Fitting an antibody Fv to ribosome-binding factor A

This site on bacterial ribosome-binding factor A poses a problem of mixed chemistry. Acidic and basic side chains lie among exposed aromatics and leucines, so a binder must cover nonpolar patches without burying charges that have no partner.

The target sequence is: MGMTQAEALAERLKQEAKRLYAPVLIRVSLEAYPNDDGADIYIYAPKKFSDMLLSKLKIAREQFLKTAKVDKDKLRIFMEDAENMSPELKERLMAEQPKE

The starting antibody Fv is: VH: QVQLVQSGAEVKKPGSSVKVSCKASGGTFSDSLFSWVRQAPGQGLEWMGWIIPIFGTTNYAQKFQGRVIITADESSNTAYMELNSLKSEDTAVYYCAKGYYNPRYNKYPPDLPPLDIWGQGTMVTVSS VL: DIVLTQTPLSLPVSLGDQASISCRSSQSLSGYNSAGLPHWYLQKPGQSPKLLIYKISRRASGVPDRFSGSGSGTDFTLKISRVEAEDLGVYFCSQVNLNGQFTFGAGTKLELK

Here is the predicted structure of the unmutated complex.
């Protein structure tokens, strides 16, 4: 079984975030409801990079949604300050990140 | 159509226990998180705990820890909530509610589902 | 523990009014000590609660588009563009925290003037 459209779009945006700021940590939340195909992407980065990173990711998101011809609600971005992460979440996300 | 049908109203004495049932129909029991929420007369909603039947895992609100037991019986598609050592302040309507749960998508606790299907409620009155 | 504070507790309206209900959380719902995105429920008199909006702004099945949700961080809003009689009742916001604990706000009663 291949990726859903939401998973594919989320993966593309995740790769773009890592390209822009390699140490970024990312949490992806996919919709489980049968008729809702969406993704919420939580981007954890230092606050000093947040505005630039969010601005560029919004541009990439718009391009991905336009190319896929899907609703803007399908892919949502949440920018979070990495310094405010709980140690438990940070450890979990670091363990889940693929190695370069 | 998913429906949750709860057991009938109960009148209990202080110090006793109550066990409310919640039978699910029209869907898969294993694709669910079942939550128990109570509402005292004229009051708001108070979460008590949940169970994820496919793993048998439970989570209880601190207020009820040690007094509440939530179980599930997959063979009968029924969830149960037992509240022990009843007091008059436990007089309330007890709701079961469920959300669609898929461990592939609900990976982290903050991603647990909203409660989109609710039972009709069970009135439990605790009086001497 | 995350506290959800709803304002106002009572919101008197006339039919056709625009209505706005606030839910403020004691911690960010998508940041440090990450907690789940908030949901909105409506409980009409004598009925069980029903899901209206989940994860800030996603409408549940069958919910009309006059309902909308918005917000970020600690501040979230439910709006009704034109109140109808069927919209009267108590609105609750809710969330799930990092430890899987659910919480509800105290409720906002939408009622006729």
């Amino acid at each position: 079984m291949g990726m859903t459209q939401a998973e594919a779009l989320a993966e593309r945006l995740k790769q773009e975030a890592k390209r822009l700021y390699a140490p970024v940590l990312i949490r992806v939340s996919l919709e489980a409801y049968p008729n809702d195909d969406g993704a919420d992407i939580y981007i954890y980065a230092p606050k000093k990079f947040s505005d630039m990173l969010l601005s560029k990711l919004k541009i990439a998101r718009e391009q991905f949604l336009k190319t896929a011809k899907v609703d803007k609600d399908k892919l949502r971005i949440f920018m979070e300050d990495a310094e405010n992460m709980s140690p438990e979440l940070k450890e979990r996300l670091m363990a889940e990140q693929p190695k370069e | 159509q998913v429906q949750l049908v709860q057991s009938g109203a109960e009148v209990k004495k202080p110090g006793s226990s109550v066990k409310v049932s919640c039978k699910a129909s029209g869907g898969t029991f294993s694709d669910s998180l079942f939550s128990w929420v109570r509402q005292a007369p004229g009051q708001g909603l108070e979460w008590m705990g949940w169970i994820i039947p496919i793993f048998g895992t439970t989570n209880y609100a601190q207020k009820f820890q040690g007094r509440v037991i939530i179980t599930a019986d997959e063979s009968s598609n029924t969830a149960y909530m037992e509240l022990n050592s009843l007091k008059s302040e436990d007089t309330a309507v007890y709701y079961c509610a469920k959300g669609y749960y898929n461990p592939r998508y609900n990976k982290y606790p903050p991603d647990l589902p909203p409660l989109d299907i609710w039972g009709q409620g069970t009135m439990v009155t605790v009086s001497s | 523990d995350i506290v959800l504070t709803q304002t106002p507790l009572s919101l008197p309206v006339s039919l056709g009014d625009q209505a706005s209900i606030s839910c403020r959380s004691s911690q960010s719902l998508s940041g440090y000590n990450s907690a789940g995105l908030p949901h909105w429920y409506l409980q009409k008199p004598g009925q069980s609660p029903k899901l209206l909006i989940y994860k800030i702004s996603r409408r549940a099945s069958g919910v009309p588009d006059r309902f909308s949700g918005s917000g970020s961080g600690t501040d979230f809003t439910l709006k009704i563009s034109r109140v109808e009689a069927e919209d009267l009742g108590v609105y609750f916001c809710s969330q799930v925290n990092l430890n899987g604990q659910f919480t509800f706000g105290a409720g906002t009663k939408l009622e006729l003037k």

All structures and outcomes here are computed predictions, not measurements. Antibody residues carry a VH or VL label and are numbered sequentially along each chain, while unlabelled residues belong to the target. Each candidate is made from, and compared with, the parent, meaning the best design so far.

The first candidate combines VH D111N in CDR-H3 with VL G31R in CDR-L1, and it scores below the parent. The asparagine keeps a hydrogen bond to S29 but, being neutral, loses the salt bridge with R27. VL R31 rests against N84, giving up the glycine's backbone hydrogen bond to E80. Either loss could be responsible.

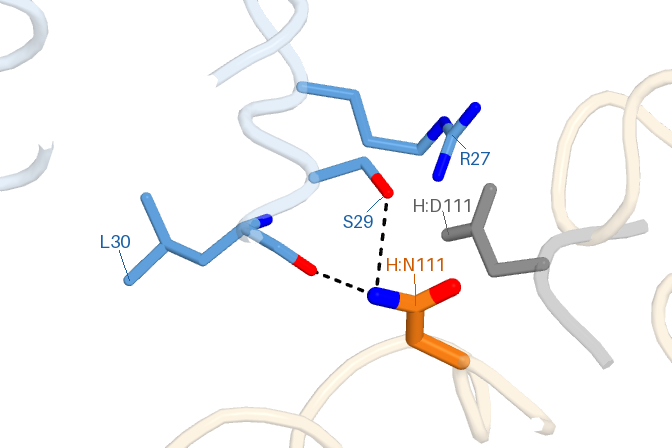
VH D111N beside R27 and S29, with the old side chain gray, the new one orange and target residues blue. These views use one predicted model apiece and draw its polar contacts as dashes; the text goes by what most predictions agree on, which may be fewer bonds.

VH Y108M in CDR-H3 with VL L98K in CDR-L3 leaves predicted binding about the same. The tyrosine lies against R27, R92, L93 and E96 and hydrogen-bonds to E96, whereas methionine only grazes R92. The VL swap removes a marginal touch on S86, and VH D116 gains a hydrogen bond to Y33. The contacts do not readily explain why so much packing can go. The parent stays.

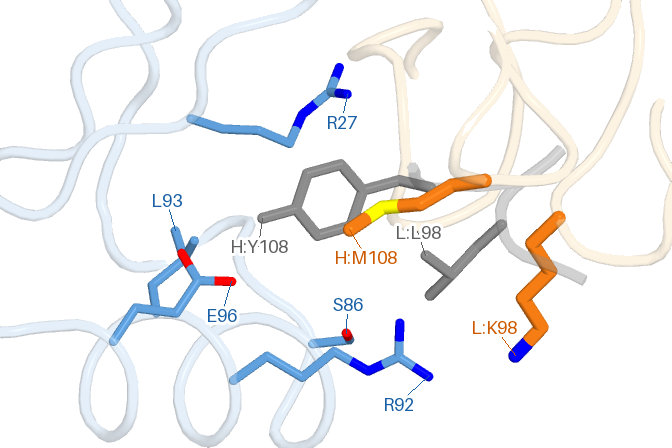
VH Y108M and VL L98K with R27, S86, R92, L93 and E96.

Pairing VH Y100D with VH P109L, both in CDR-H3, is computed to be unfavorable. The tyrosine ring covers A32 and Y33 in a target loop, and the proline brushes R92, but neither replacement holds a steady contact. Neighboring antibody residues also rearrange on that loop. A short, charged aspartate is probably a poor substitute for a broad ring here, though the proline swap may contribute.

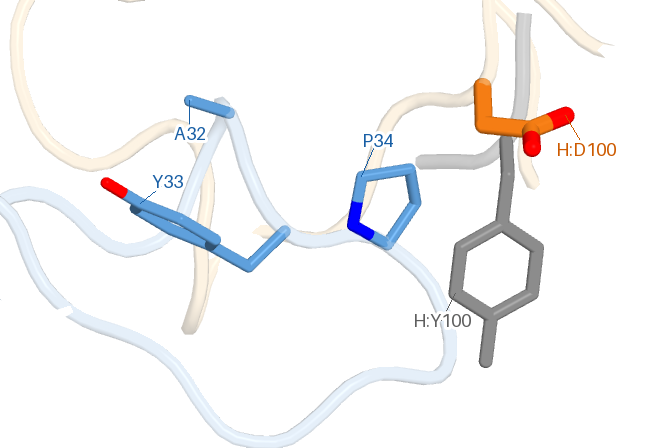
VH Y100D next to A32, Y33 and P34.

With VH K107R and VH P110M in CDR-H3, predicted binding is stronger. The lysine has no stable partner, but arginine forms a salt bridge with E96 and a backbone hydrogen bond to R92. Methionine packs against R27 and L89, where proline hardly reaches R27. Both plausibly help fasten the loop to the helix carrying L89, R92 and E96, and both pass into the new parent.

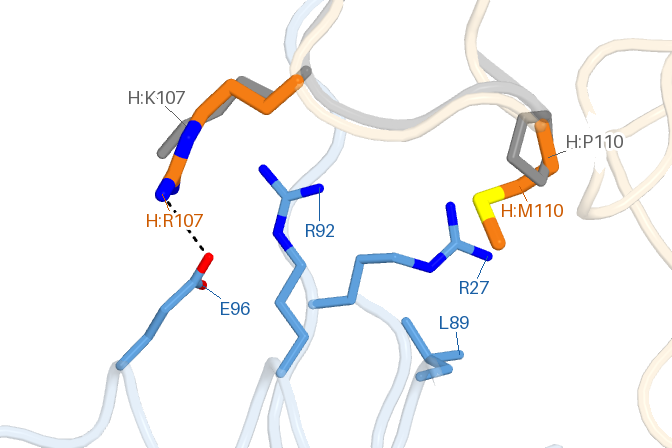
VH K107R and VH P110M with R27, L89, R92 and E96.

VL Y32M in CDR-L1 and VL S57K in CDR-L2 together score level with the parent. Methionine leaves the tyrosine's contact with N84 for a patch formed by Y42, Y44, F78, M79 and E80. Lysine trades the serine's hydrogen bond to R76 for a salt bridge with D73, and VL L37 loses Y42. Gains and losses may cancel, and neither swap is kept.

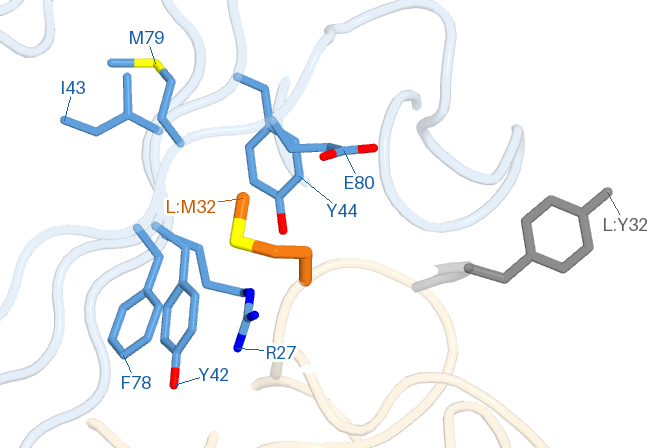
VL Y32M near Y42, Y44, F78, M79 and E80, with the old binder laid onto the new pose.

The CDR-H3 swaps VH Y105W and VH M110Y score below the parent. VH Y105 spans L30, E31 and A32, while tryptophan retains only L30. VH Y110 keeps R27 but loses the methionine's contact with L89. Both larger side chains reach less of the target, which suggests that shape and flexibility count for more than bulk here.

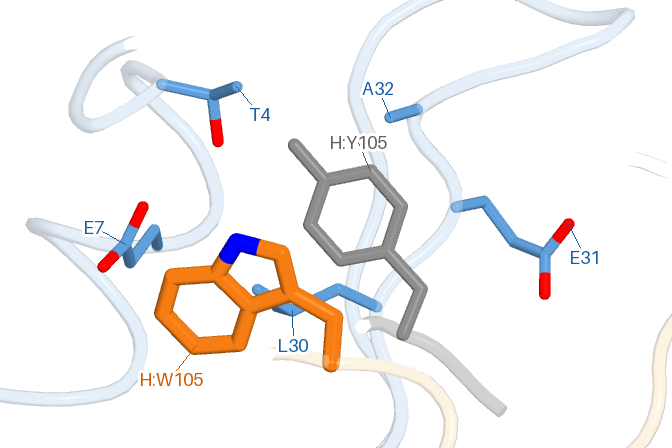
VH Y105W beside L30, E31 and A32.

Combining VH R107G and VH D111A in CDR-H3 makes predicted binding far weaker. Glycine and alanine cannot form the salt bridges to E96 and R27, and the backbone bond to R92 also disappears. The unchanged VH Y108 loses its packing on R27 and L93 and its hydrogen bond to E96. Together, the two charged residues seem to hold the stretch between them in place.

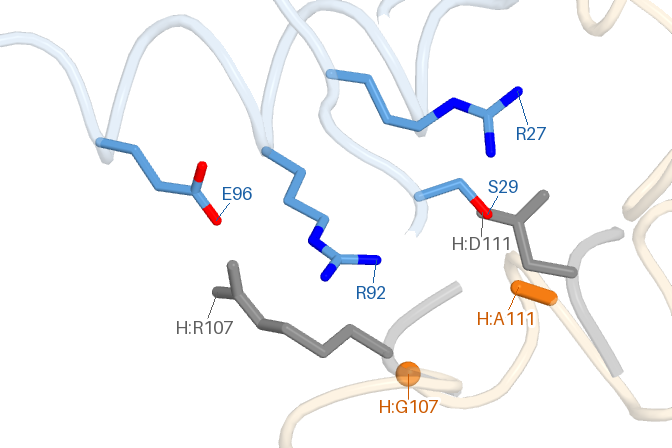
VH R107G and VH D111A with R27, S29, R92 and E96.

In CDR-L1, VL N33D with VL L37F is computed to be unfavorable. Aspartate settles against Y44 and L89, where asparagine only skims N84, and phenylalanine meets Y42 and F78 just as leucine does. One possible cost is stripping water from a carboxylate to place it against largely nonpolar side chains.

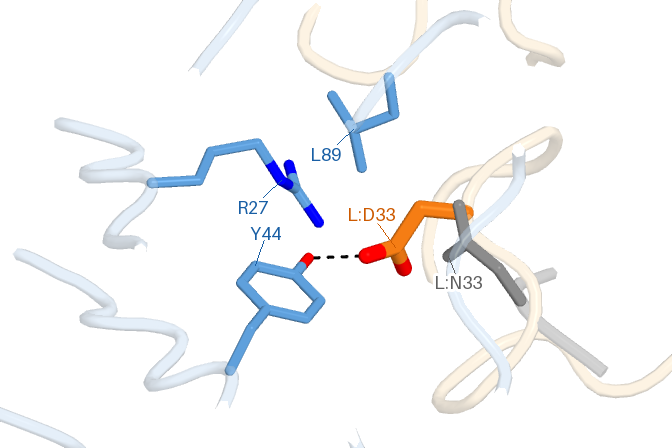
VL N33D near R27, Y44 and L89, with the old binder laid onto the new pose.

A candidate carrying VH D111H in CDR-H3 and VL S57E in CDR-L2 scores far below the parent. Its placement on the target is too uncertain to read new contacts. Histidine removes the negative charge that pairs with R27, and glutamate replaces a serine that hydrogen-bonds to R76. Every replacement of VH D111 so far accompanies a drop, which points to its charge, although none is tested alone.

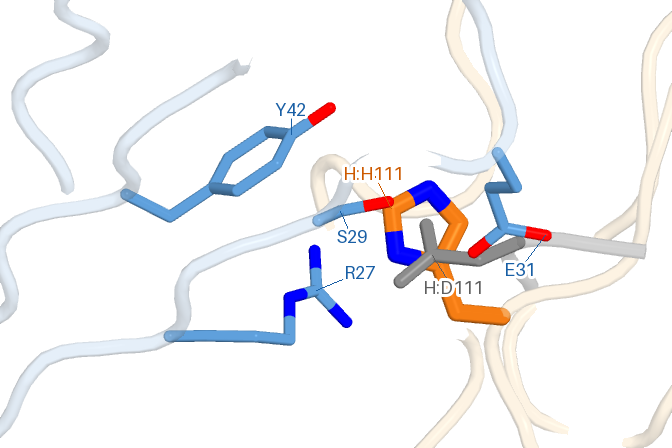
VH D111H with R27, S29, E31 and Y42.

For VH Y100W in CDR-H3 plus VL K55E in CDR-L2, predicted binding is much weaker, and no reliable pose emerges. In the parent, VH Y100 rests on A32 and P34, and VL K55 forms a salt bridge with E31. Reversing that charge would likely set two acids against each other, though the larger tryptophan ring may also fit poorly.

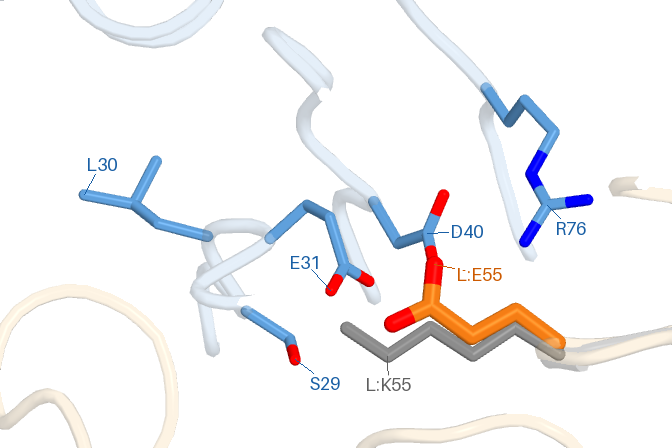
VL K55E near E31, D40 and R76, with the variant laid onto the earlier design's pose.

VH Y105R in CDR-H3 with VL L29Y in CDR-L1 is computed to be favorable. Arginine gives up the tyrosine's packing on E31 and A32, but stays against L30 and hydrogen-bonds to the E31 backbone, a bond the earlier tryptophan does not make. VL Y29 lies across N84, M85 and S86, where leucine has no lasting contact. Either could supply the gain, and both are carried forward.

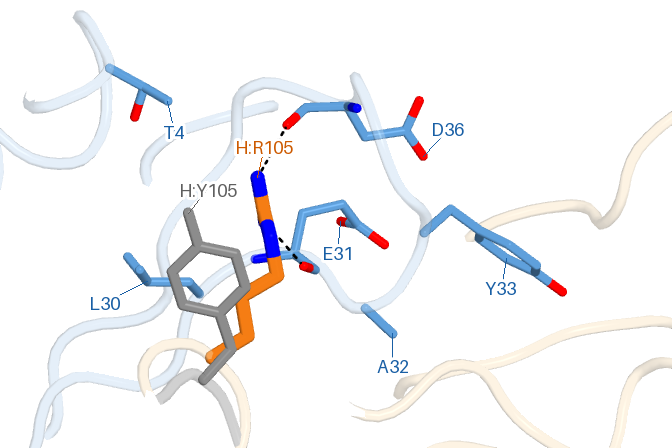
VH Y105R alongside L30, E31 and A32.

VL S30Q and VL S34Y, both in CDR-L1, make no clear difference to predicted binding. Glutamine exchanges a hydrogen bond to N84 for packing on E80, and tyrosine turns a glancing contact with S86 into a fuller one. This looks like an even trade, and the parent is retained.

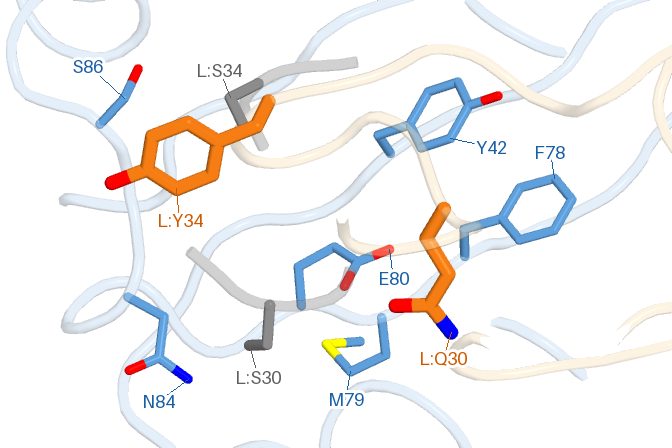
VL S30Q and VL S34Y with E80, N84 and S86.

The framework swap VL Y54K, joined by VL K55N in CDR-L2, scores far below the parent. The tyrosine hydrogen-bonds to E31 and lies against E31 and Y33, while its replacement scarcely reaches P34. Asparagine finds E31 and A32 but drops the old lysine's hydrogen bonds with L30 and R76. VH Y100 also loses Y33 and P34, and VH R107 switches from E96 to E7, suggesting a disturbance across both chains.

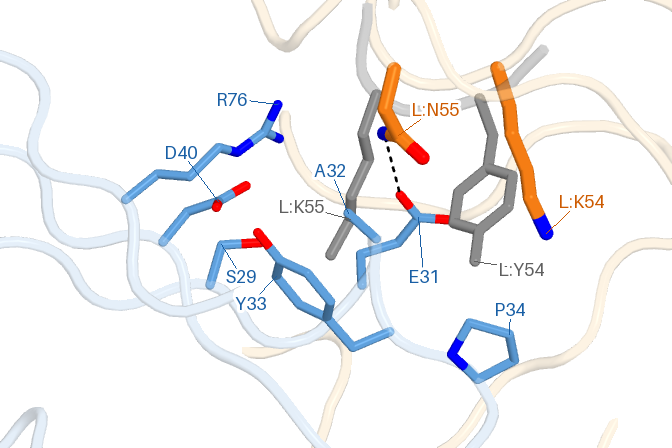
VL Y54K and VL K55N with E31, A32, Y33, P34 and R76.

VH F55L in CDR-H2 and VH D116W in CDR-H3 together score above the parent and are both kept. Neither residue at VH 55 holds a contact with the target. At VH 116, tryptophan meets Y33 as aspartate does, but offers an aromatic face in place of a charge. That is the likelier source of the gain, although the swaps are not separated and other contacts shift: VH D111 gains a hydrogen bond to S29, and VH R104 loses its salt bridge with E7.

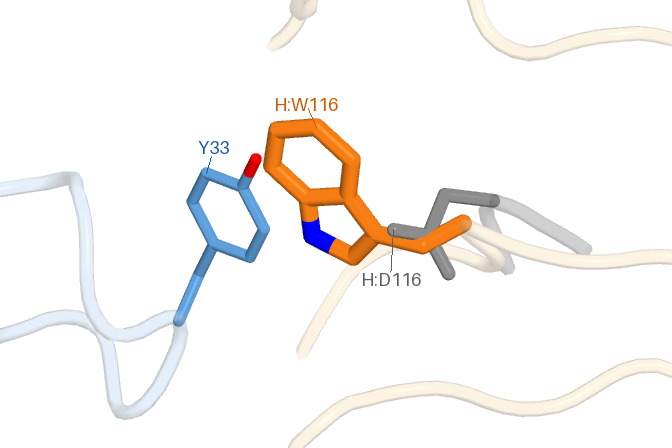
VH D116W beside Y33.

With VH R105D in CDR-H3 and VL Y54S in the framework, predicted binding is far weaker. In this parent, VH R105 pairs with E7 as well as bonding to the E31 backbone, and aspartate preserves only the packing on L30. Serine loses the tyrosine's contacts with E31 and D36. Facing an acidic patch with an acid and removing a well-seated ring probably both cost something.

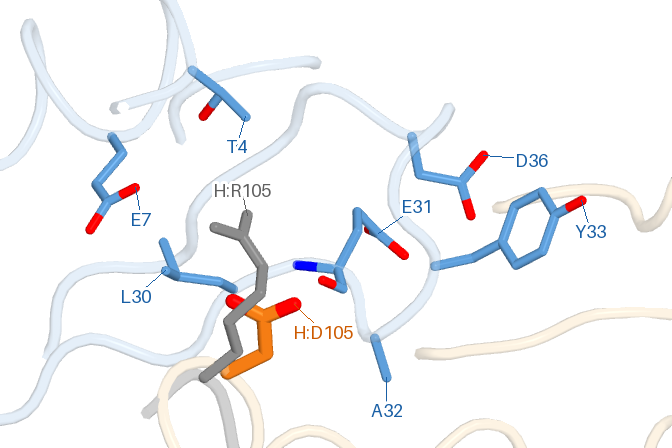
VH R105D with E7, L30, E31 and D36.

The best design overall carries VH F55L, VH Y105R, VH K107R, VH P110M, VH D116W and VL L29Y. It scores far above the starting Fv, and its interface is predicted with confidence.

Its sequence is: VH: QVQLVQSGAEVKKPGSSVKVSCKASGGTFSDSLFSWVRQAPGQGLEWMGWIIPILGTTNYAQKFQGRVIITADESSNTAYMELNSLKSEDTAVYYCAKGYYNPRRNRYPMDLPPLWIWGQGTMVTVSS VL: DIVLTQTPLSLPVSLGDQASISCRSSQSYSGYNSAGLPHWYLQKPGQSPKLLIYKISRRASGVPDRFSGSGSGTDFTLKISRVEAEDLGVYFCSQVNLNGQFTFGAGTKLELK

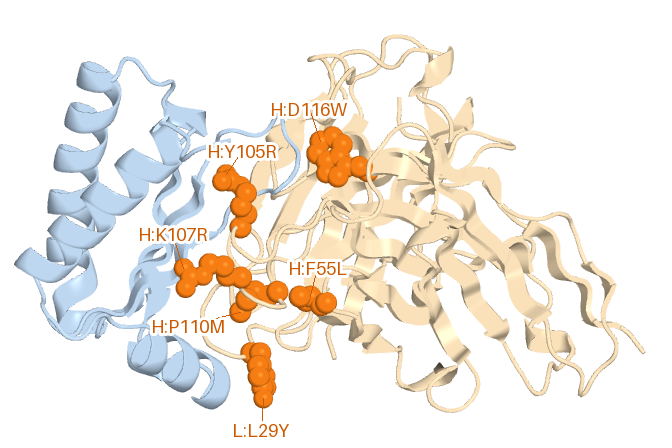
The whole final complex, with the target pale blue, the binder pale orange and side chains that differ from the start as orange spheres.

The predictions favor a binder that matches charge locally, with CDR-H3 carrying much of the interface. That means an acid at VH 111 for R27, arginine at VH 105 for E7 and the E31 backbone, and lysine at VL 55 for E31 and D40, supported by VL R58. Arginine at VH 107 and a flexible, nonpolar methionine at VH 110 are favored as a pair beside R92 and L89. Around the target loop from E31 to D36, the preference is for aromatic side chains: VH Y100, VH W116 and VL Y54.

Other assignments are less secure. VH Y108 packs broadly yet appears replaceable by methionine, and neither the VL Y29 contacts nor the salt bridge from VH R107 to E96 persists in the final model. Since every swap comes with a partner, all single-position lessons remain inferences. Within that limit, the predictions argue against removing the charge at VH 111, putting acids at VH 100, VH 105 or VL 55, losing the ring at VL 54, or adding bulkier rings at VH 105 and VH 110 together.